Nanobody interface review: a bacterial Mrr-like N-terminal domain protein

This site asks a binder to cover two different surfaces: the end of a helix lined largely with small nonpolar side chains, and a neighboring strand and loop that mix leucines with charged residues, glycines and prolines. The target is a bacterial restriction system protein containing an Mrr-like N-terminal domain, and the binder is a nanobody. All structures and binding outcomes here are computed, not measured.

Target sequence: MADKNDLKSWIVEALAAMGGHAHWVAVARHIWATHEADLRESGDLFYTWQYQLGWAAQVLRDEGRIDKPGRGNWTLRDPLAGGQEPAKGA

Starting nanobody: EVQLLESGGGEVQPGGSLRLSCAASGFTVSSAIMHWYRQAPGKQREWVSTILPEGSTFFAESVKGRFTISRDNAKNTLYLQMSSLRAEDTAVYYCARRDRDNPSRLVWGQGTLVTVKP

Numbering runs sequentially along each chain, without an antibody scheme. Every replacement is in the binder. Each mutant is made from, and compared with, the template, meaning the best design so far.

1. Valine goes in place of Leu52, a CDR2 residue that grazes target Val12 and Leu76. This variant is predicted to bind worse, and the template stands. No reliable binding mode emerges, so the cause is uncertain, but the shorter, beta-branched valine may fill this nonpolar spot poorly.

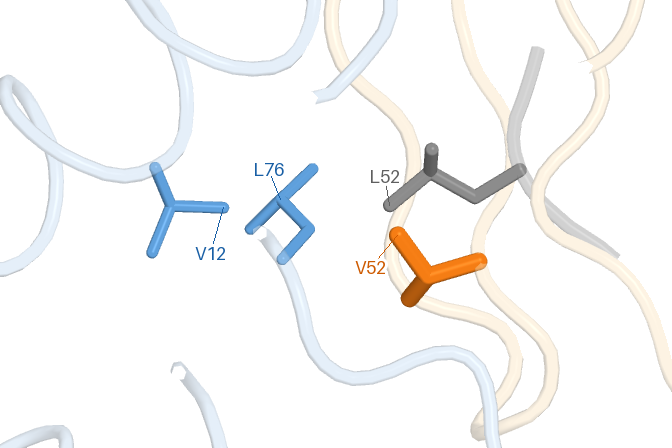
Valine in place of Leu52 near target Val12 and Leu76, with the old side chain gray, the new one orange and target residues blue. These views use one predicted model apiece and draw its polar contacts as dashes; only those that persist from model to model count as bonds in the text.

2. This mutant has lysine in place of Thr28, glycine in place of Ser104 and valine in place of Leu106. Thr28 and Ser104 brush target Leu80 and His21 respectively, while Leu106 rests on target Gly19. For predicted binding, the set is inconsequential and is not kept. The binder sits differently, with Val106 against target Leu80 and Gly83, Gly104 skimming target Gly82 to Gln84, and Lys28 without a lasting partner. The new contacts may simply offset the old.

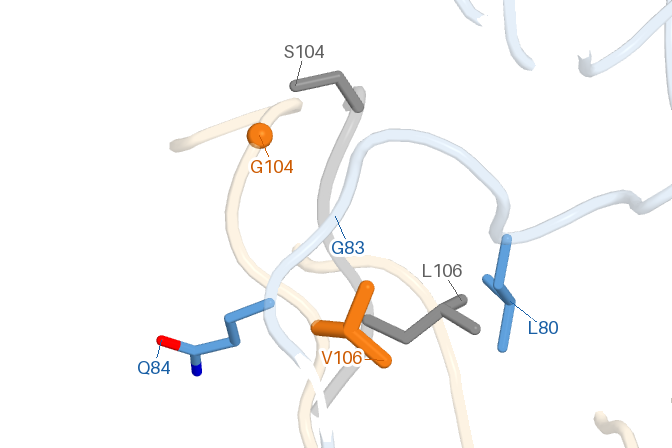
Valine in place of Leu106 and glycine in place of Ser104 near target Leu80, Gly83 and Gln84, with the old binder overlaid on the new pose.

3. CDR1 takes valine in place of Thr28 and tryptophan in place of Ser31. Both old residues lightly touch target Leu80, and Ser31 also grazes target Asp78 and Pro79. Computationally, this binder performs comparably to the template, which stays. Trp31 lies against target Leu80 and Val28 only brushes it, suggesting that extra nonpolar surface here adds little.

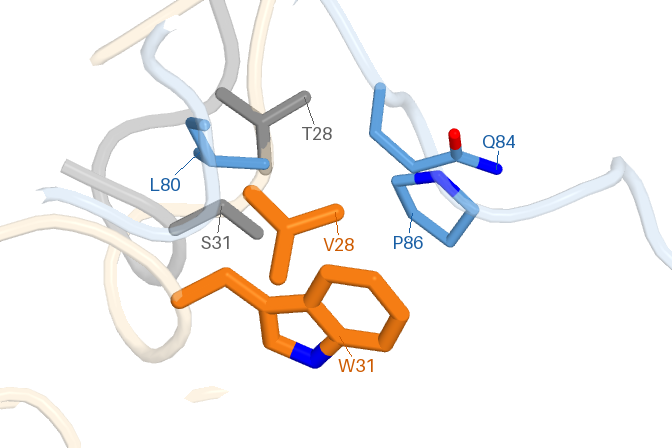
Tryptophan in place of Ser31 and valine in place of Thr28 near target Leu80, Gln84 and Pro86.

4. Lysine goes in place of Leu106, the CDR3 residue resting on target Gly19. This variant is predicted to bind far better and becomes the template. Lys106 keeps that contact and adds a hydrogen bond to the Gly19 backbone. Carbonyls just past a helix end often lack partners, so lysine plausibly supplies a donor while its methylenes preserve the packing.

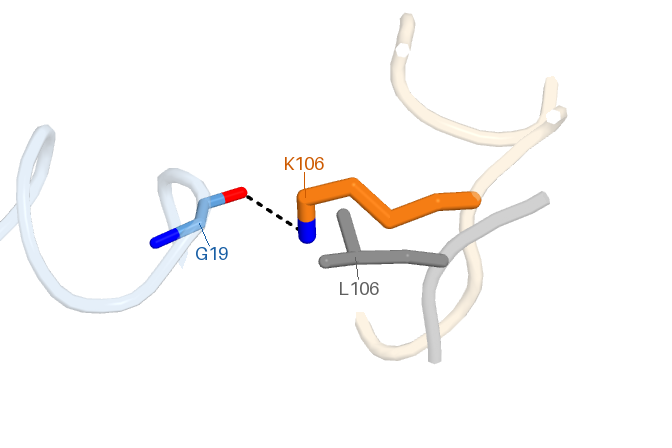
Lysine in place of Leu106 beside target Gly19.

5. This mutant has alanine in place of Ser31, phenylalanine in place of Arg98 and tyrosine in place of Arg100. Ser31 skims target Asp78 to Leu80, Arg98 grazes target Thr75, Asp78 and Ala81, and Arg100 forms a salt bridge with target Glu85. For predicted binding, the combination is very harmful and is dropped. Ala31 meets target Leu80, Phe98 covers target Gly19, Gly20 and Thr75, and Tyr100 hydrogen-bonds to target Asp67 while contacting Thr75, Asp78 and Ala81. These gains apparently cannot repay the loss of the salt bridge and of binder Ile33's contact with target Asp78.

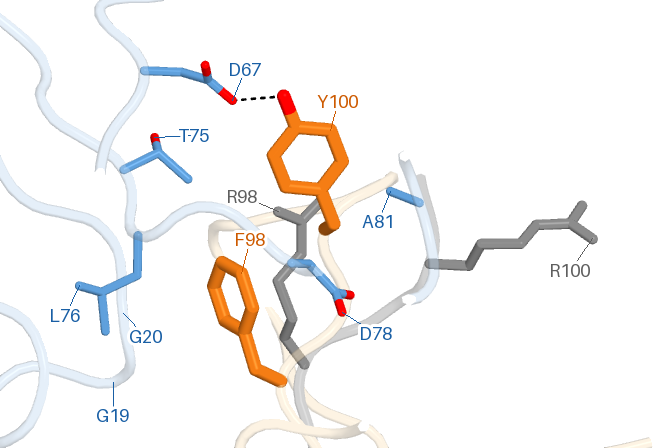
Tyrosine in place of Arg100 and phenylalanine in place of Arg98 near target Gly19, Asp67 and Thr75, with the old binder overlaid on the new pose.

6. Leucine goes in place of Ile33, asparagine in place of Arg98 and glutamate in place of Arg100. Ile33 sits against target Leu76 and Asp78, and the arginines make the contacts just described. Computationally, this binder compares favorably with the template and succeeds it. Leu33 keeps both contacts, Asn98 hydrogen-bonds to the target Gly19 backbone, and Glu100 trades the salt bridge for a main-chain hydrogen bond with target Gly82. Binder Pro103 also gains target Thr75. Better backbone pairing may explain the gain, though this mutant cannot apportion credit.

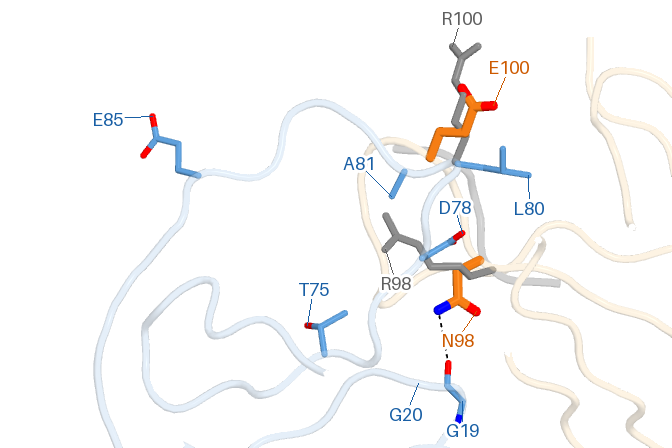
Glutamate in place of Arg100 and asparagine in place of Arg98 near target Gly19, Thr75 and Glu85.

7. CDR3 takes tyrosine in place of Glu100 and aspartate in place of both Pro103 and Ser104. Glu100 bonds to target Gly82, Pro103 leans on target His21 and Thr75, and Ser104 brushes that histidine. This variant is expected to bind far worse and is set aside. Its position on the target is unresolved, but removing proline may loosen the loop, and adjacent carboxylates may be costly to bury.

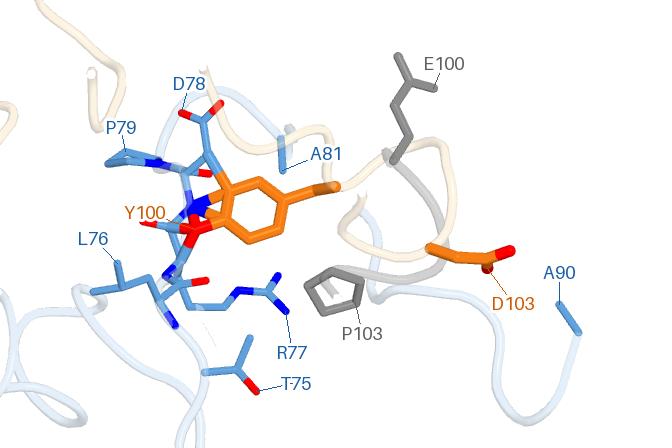
Tyrosine in place of Glu100 and aspartate in place of Pro103 near target Thr75 to Pro79.

8. Leucine goes in place of Phe58, whose CDR2 ring spans Val12, Glu13 and Ala16 on the target helix. For predicted binding, the replacement is very harmful, so phenylalanine stays. Leu58 reaches only Val12, and the hydrogen bonds from binder Thr50 to target Ala16 and binder Glu100 to target Gly82 disappear. The broad ring seems to help seat the wider interface.

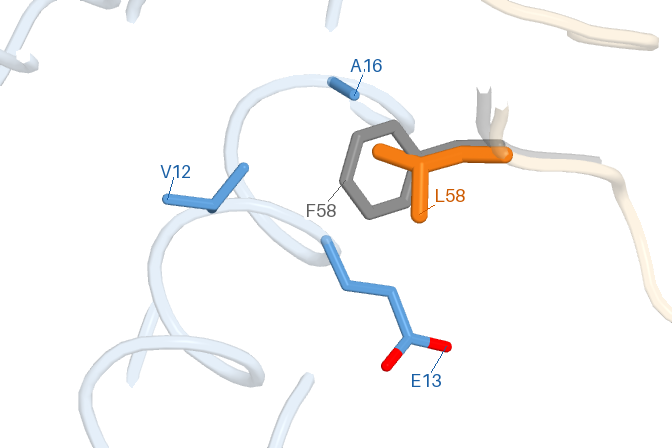
Leucine in place of Phe58 beside target Val12, Glu13 and Ala16.

9. This mutant has glutamate in place of Leu33, proline in place of Phe58 and glutamate in place of Arg97. Leu33 contacts target Leu76 and Asp78, Phe58 covers the helix, and Arg97 lies against target Leu80. Computationally, this binder compares very unfavorably with the template and is dropped. No dependable complex is available to inspect. Added negative charge near target Asp78 and loss of the ring are both plausible causes.

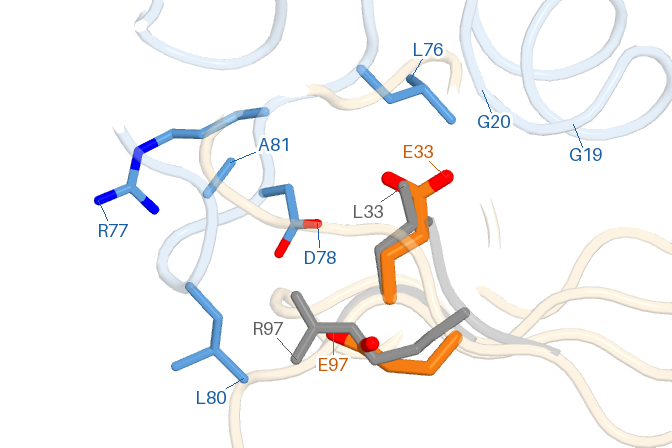
Glutamate in place of both Leu33 and Arg97, overlaid on the earlier pose near target Leu76, Asp78 and Leu80.

10. Arginine goes in place of Leu33, which contacts target Leu76 and Asp78, and tryptophan in place of Arg97, which contacts target Leu80. This variant is predicted to bind far worse, leaving the template unchanged. It cannot be placed reliably. Although arginine could in principle pair with Asp78, either larger side chain may crowd the interface.

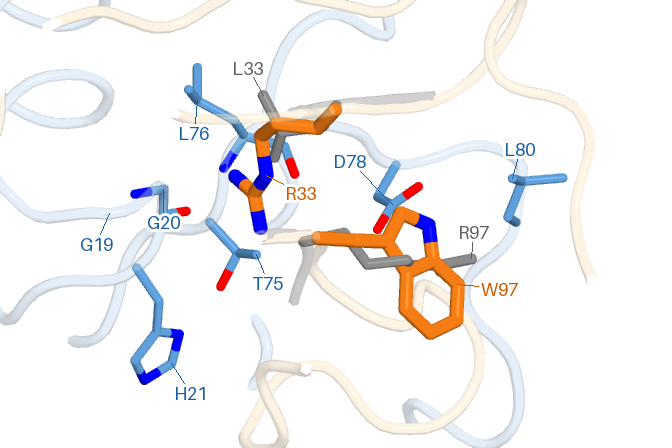
Arginine in place of Leu33 and tryptophan in place of Arg97, overlaid on the earlier pose near target Leu76, Asp78 and Leu80.

11. Methionine goes in place of Thr50, a CDR2 residue that sits against target Ala16 and hydrogen-bonds to its backbone. For predicted binding, the replacement is very harmful and is not kept. The new contacts are uncertain, but methionine lacks the hydroxyl and may be too long for such a close approach.

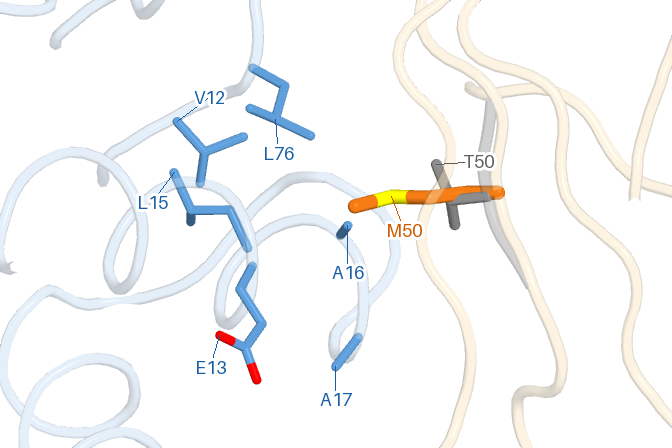
Methionine in place of Thr50, overlaid on the earlier pose near target Val12, Ala16 and Ala17.

12. This mutant has isoleucine in place of Leu33, tyrosine in place of Leu52 and leucine in place of Lys106. Leu33 meets target Leu76 and Asp78, Leu52 grazes target Val12 and Leu76, and Lys106 bonds to target Gly19. Computationally, this binder falls far below the template and is dropped. No clear binding mode emerges. Losing the lysine likely contributes, given mutant 4, and tyrosine may add crowding.

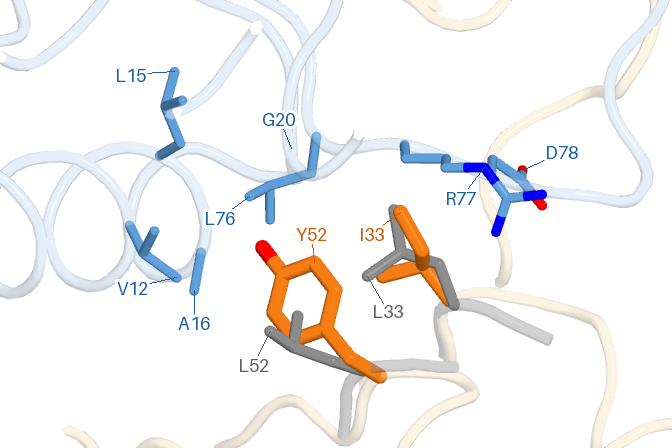
Tyrosine in place of Leu52 and isoleucine in place of Leu33, overlaid on the earlier pose near target Val12, Leu76 and Asp78.

13. Glycine goes in place of Ser31, phenylalanine in place of Leu52 and leucine in place of Pro53. Pro53 rests on target Pro79, which Ser31 brushes, and Leu52 grazes target Val12 and Leu76. This variant is expected to bind far worse, and the template stands. Its placement is uncertain, but added bulk and the loss of proline's rigidity could distort CDR2.

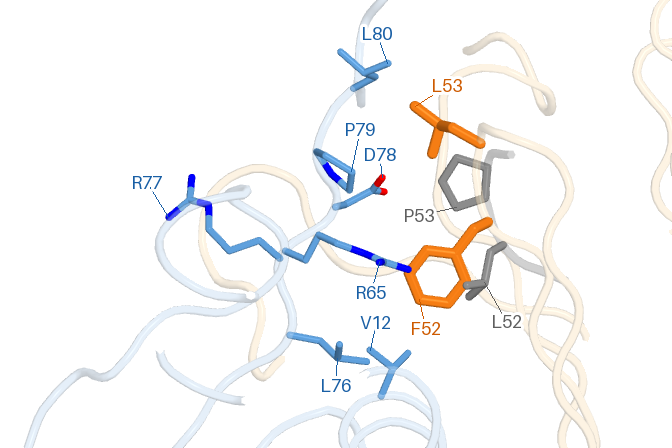
Phenylalanine in place of Leu52 and leucine in place of Pro53 near target Val12, Leu76 and Pro79.

14. Threonine goes in place of Phe58, the ring over target Val12, Glu13 and Ala16. For predicted binding, the replacement is harmful and is not kept. Thr58 retains only Glu13. Binder Trp47 and Thr50 lose their hydrogen bonds to target Ala16, binder His35 leaves target Gly19, and binder Glu61 nears the like-charged target Glu13. Binder Leu52 settles on target Val12 and binder Glu54 gains a salt bridge with target Arg65, which may explain why threonine costs less than leucine.

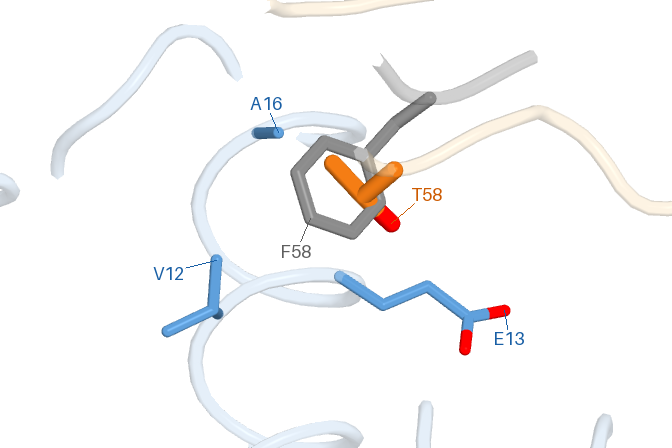
Threonine in place of Phe58 beside target Val12, Glu13 and Ala16.

15. Glutamine goes in place of Gly26, which has no stable target contact, and arginine in place of Glu100, whose backbone bonds to target Gly82. Computationally, this binder compares favorably with the template, and both replacements carry forward. Arg100 keeps that bond, restores the salt bridge with target Glu85, hydrogen-bonds to the backbones of target Leu80 and Gln84, and lies along Leu80, Gly83 and Glu85. Binder Arg97 loses its contact with target Leu80. Gln26 only skims target Pro86, so arginine looks the likelier contributor, though neither is tested alone.

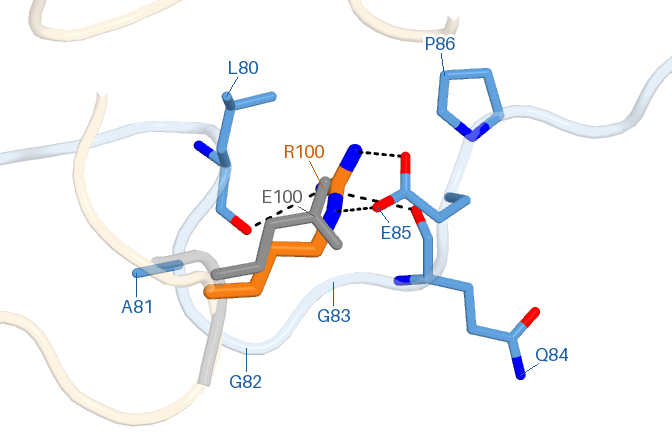
Arginine in place of Glu100 beside target Leu80 to Pro86.

16. Arginine goes in place of Asn98, which hydrogen-bonds to the target Gly19 backbone. This variant is predicted to bind worse, so asparagine stays. Arg98 gives up that bond to lie against target Ala81, and binder Arg100 loses its packing against target Leu80. The short amide appears better sized to reach the backbone.

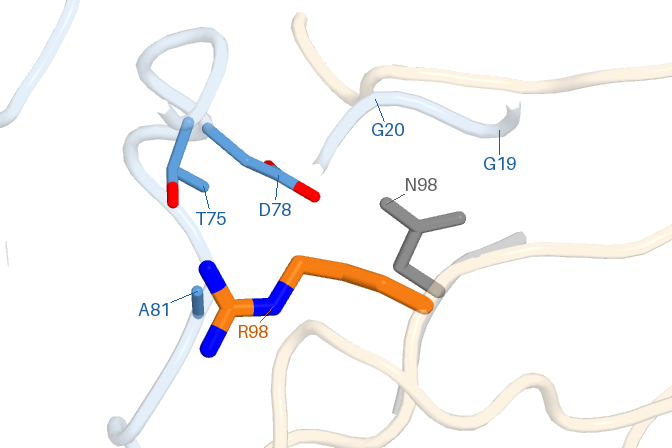
Arginine in place of Asn98 near target Gly19, Thr75 and Ala81.

17. CDR1 takes glycine in place of Ser31, which brushes target Pro79 and Leu80, and serine in place of Leu33, which covers target Leu76 and Asp78. For predicted binding, the pair is very harmful and is dropped. No trustworthy complex results. Serine may leave Leu76 uncovered, and glycine may make the binder's loop too mobile.

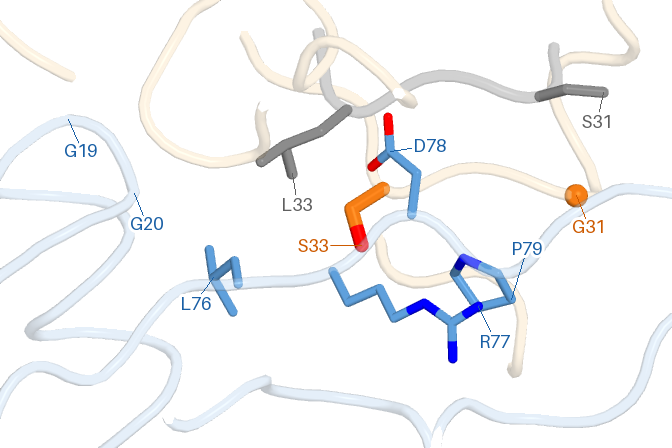
Serine in place of Leu33 and glycine in place of Ser31 near target Leu76, Asp78 and Pro79.

The best design overall is mutant 15, which has a confidently modelled interface and is predicted to bind far better than the start. It carries glutamine in place of Gly26, leucine in place of Ile33, asparagine in place of Arg98 and lysine in place of Leu106, with the original arginine back at position 100.

Final nanobody: EVQLLESGGGEVQPGGSLRLSCAASQFTVSSALMHWYRQAPGKQREWVSTILPEGSTFFAESVKGRFTISRDNAKNTLYLQMSSLRAEDTAVYYCARNDRDNPSRKVWGQGTLVTVKP

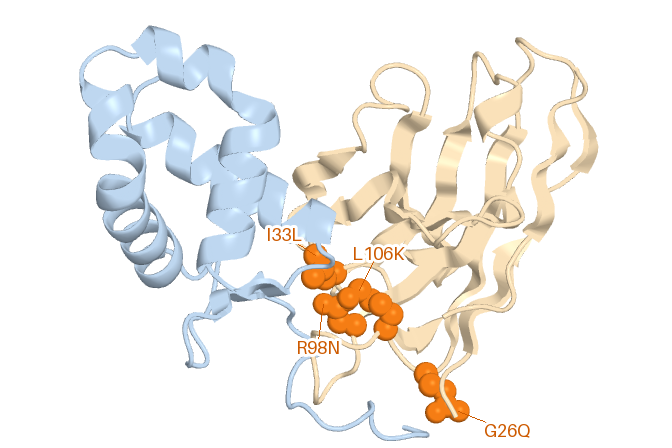
The final complex, with the target pale blue, the binder pale orange and side chains that differ from the start as orange spheres.

The predictions favor a binder that offers hydrogen bonds to the target's exposed backbone around the helix end. Lys106 and Asn98 do this at target Gly19, and Thr50 and framework Trp47 at target Ala16. Single replacements support the choices at 106, 98 and 50. They also favor an aromatic ring at 58 across the target helix, and leucine over valine at 52 despite its light contact.

Evidence elsewhere comes from combined replacements and is less specific. It favors leucine or isoleucine at 33 against target Leu76 and Asp78, prolines at 53 and 103, and arginine at 97 and 100, both of which pair with target Glu85 in the final model. Binder positions 28 and 31 appear more tolerant. The predictions argue against charged or small polar residues at 33, extra bulk at 50 and 52, removing the ring at 58, and trading a backbone hydrogen bond for nonpolar contact alone.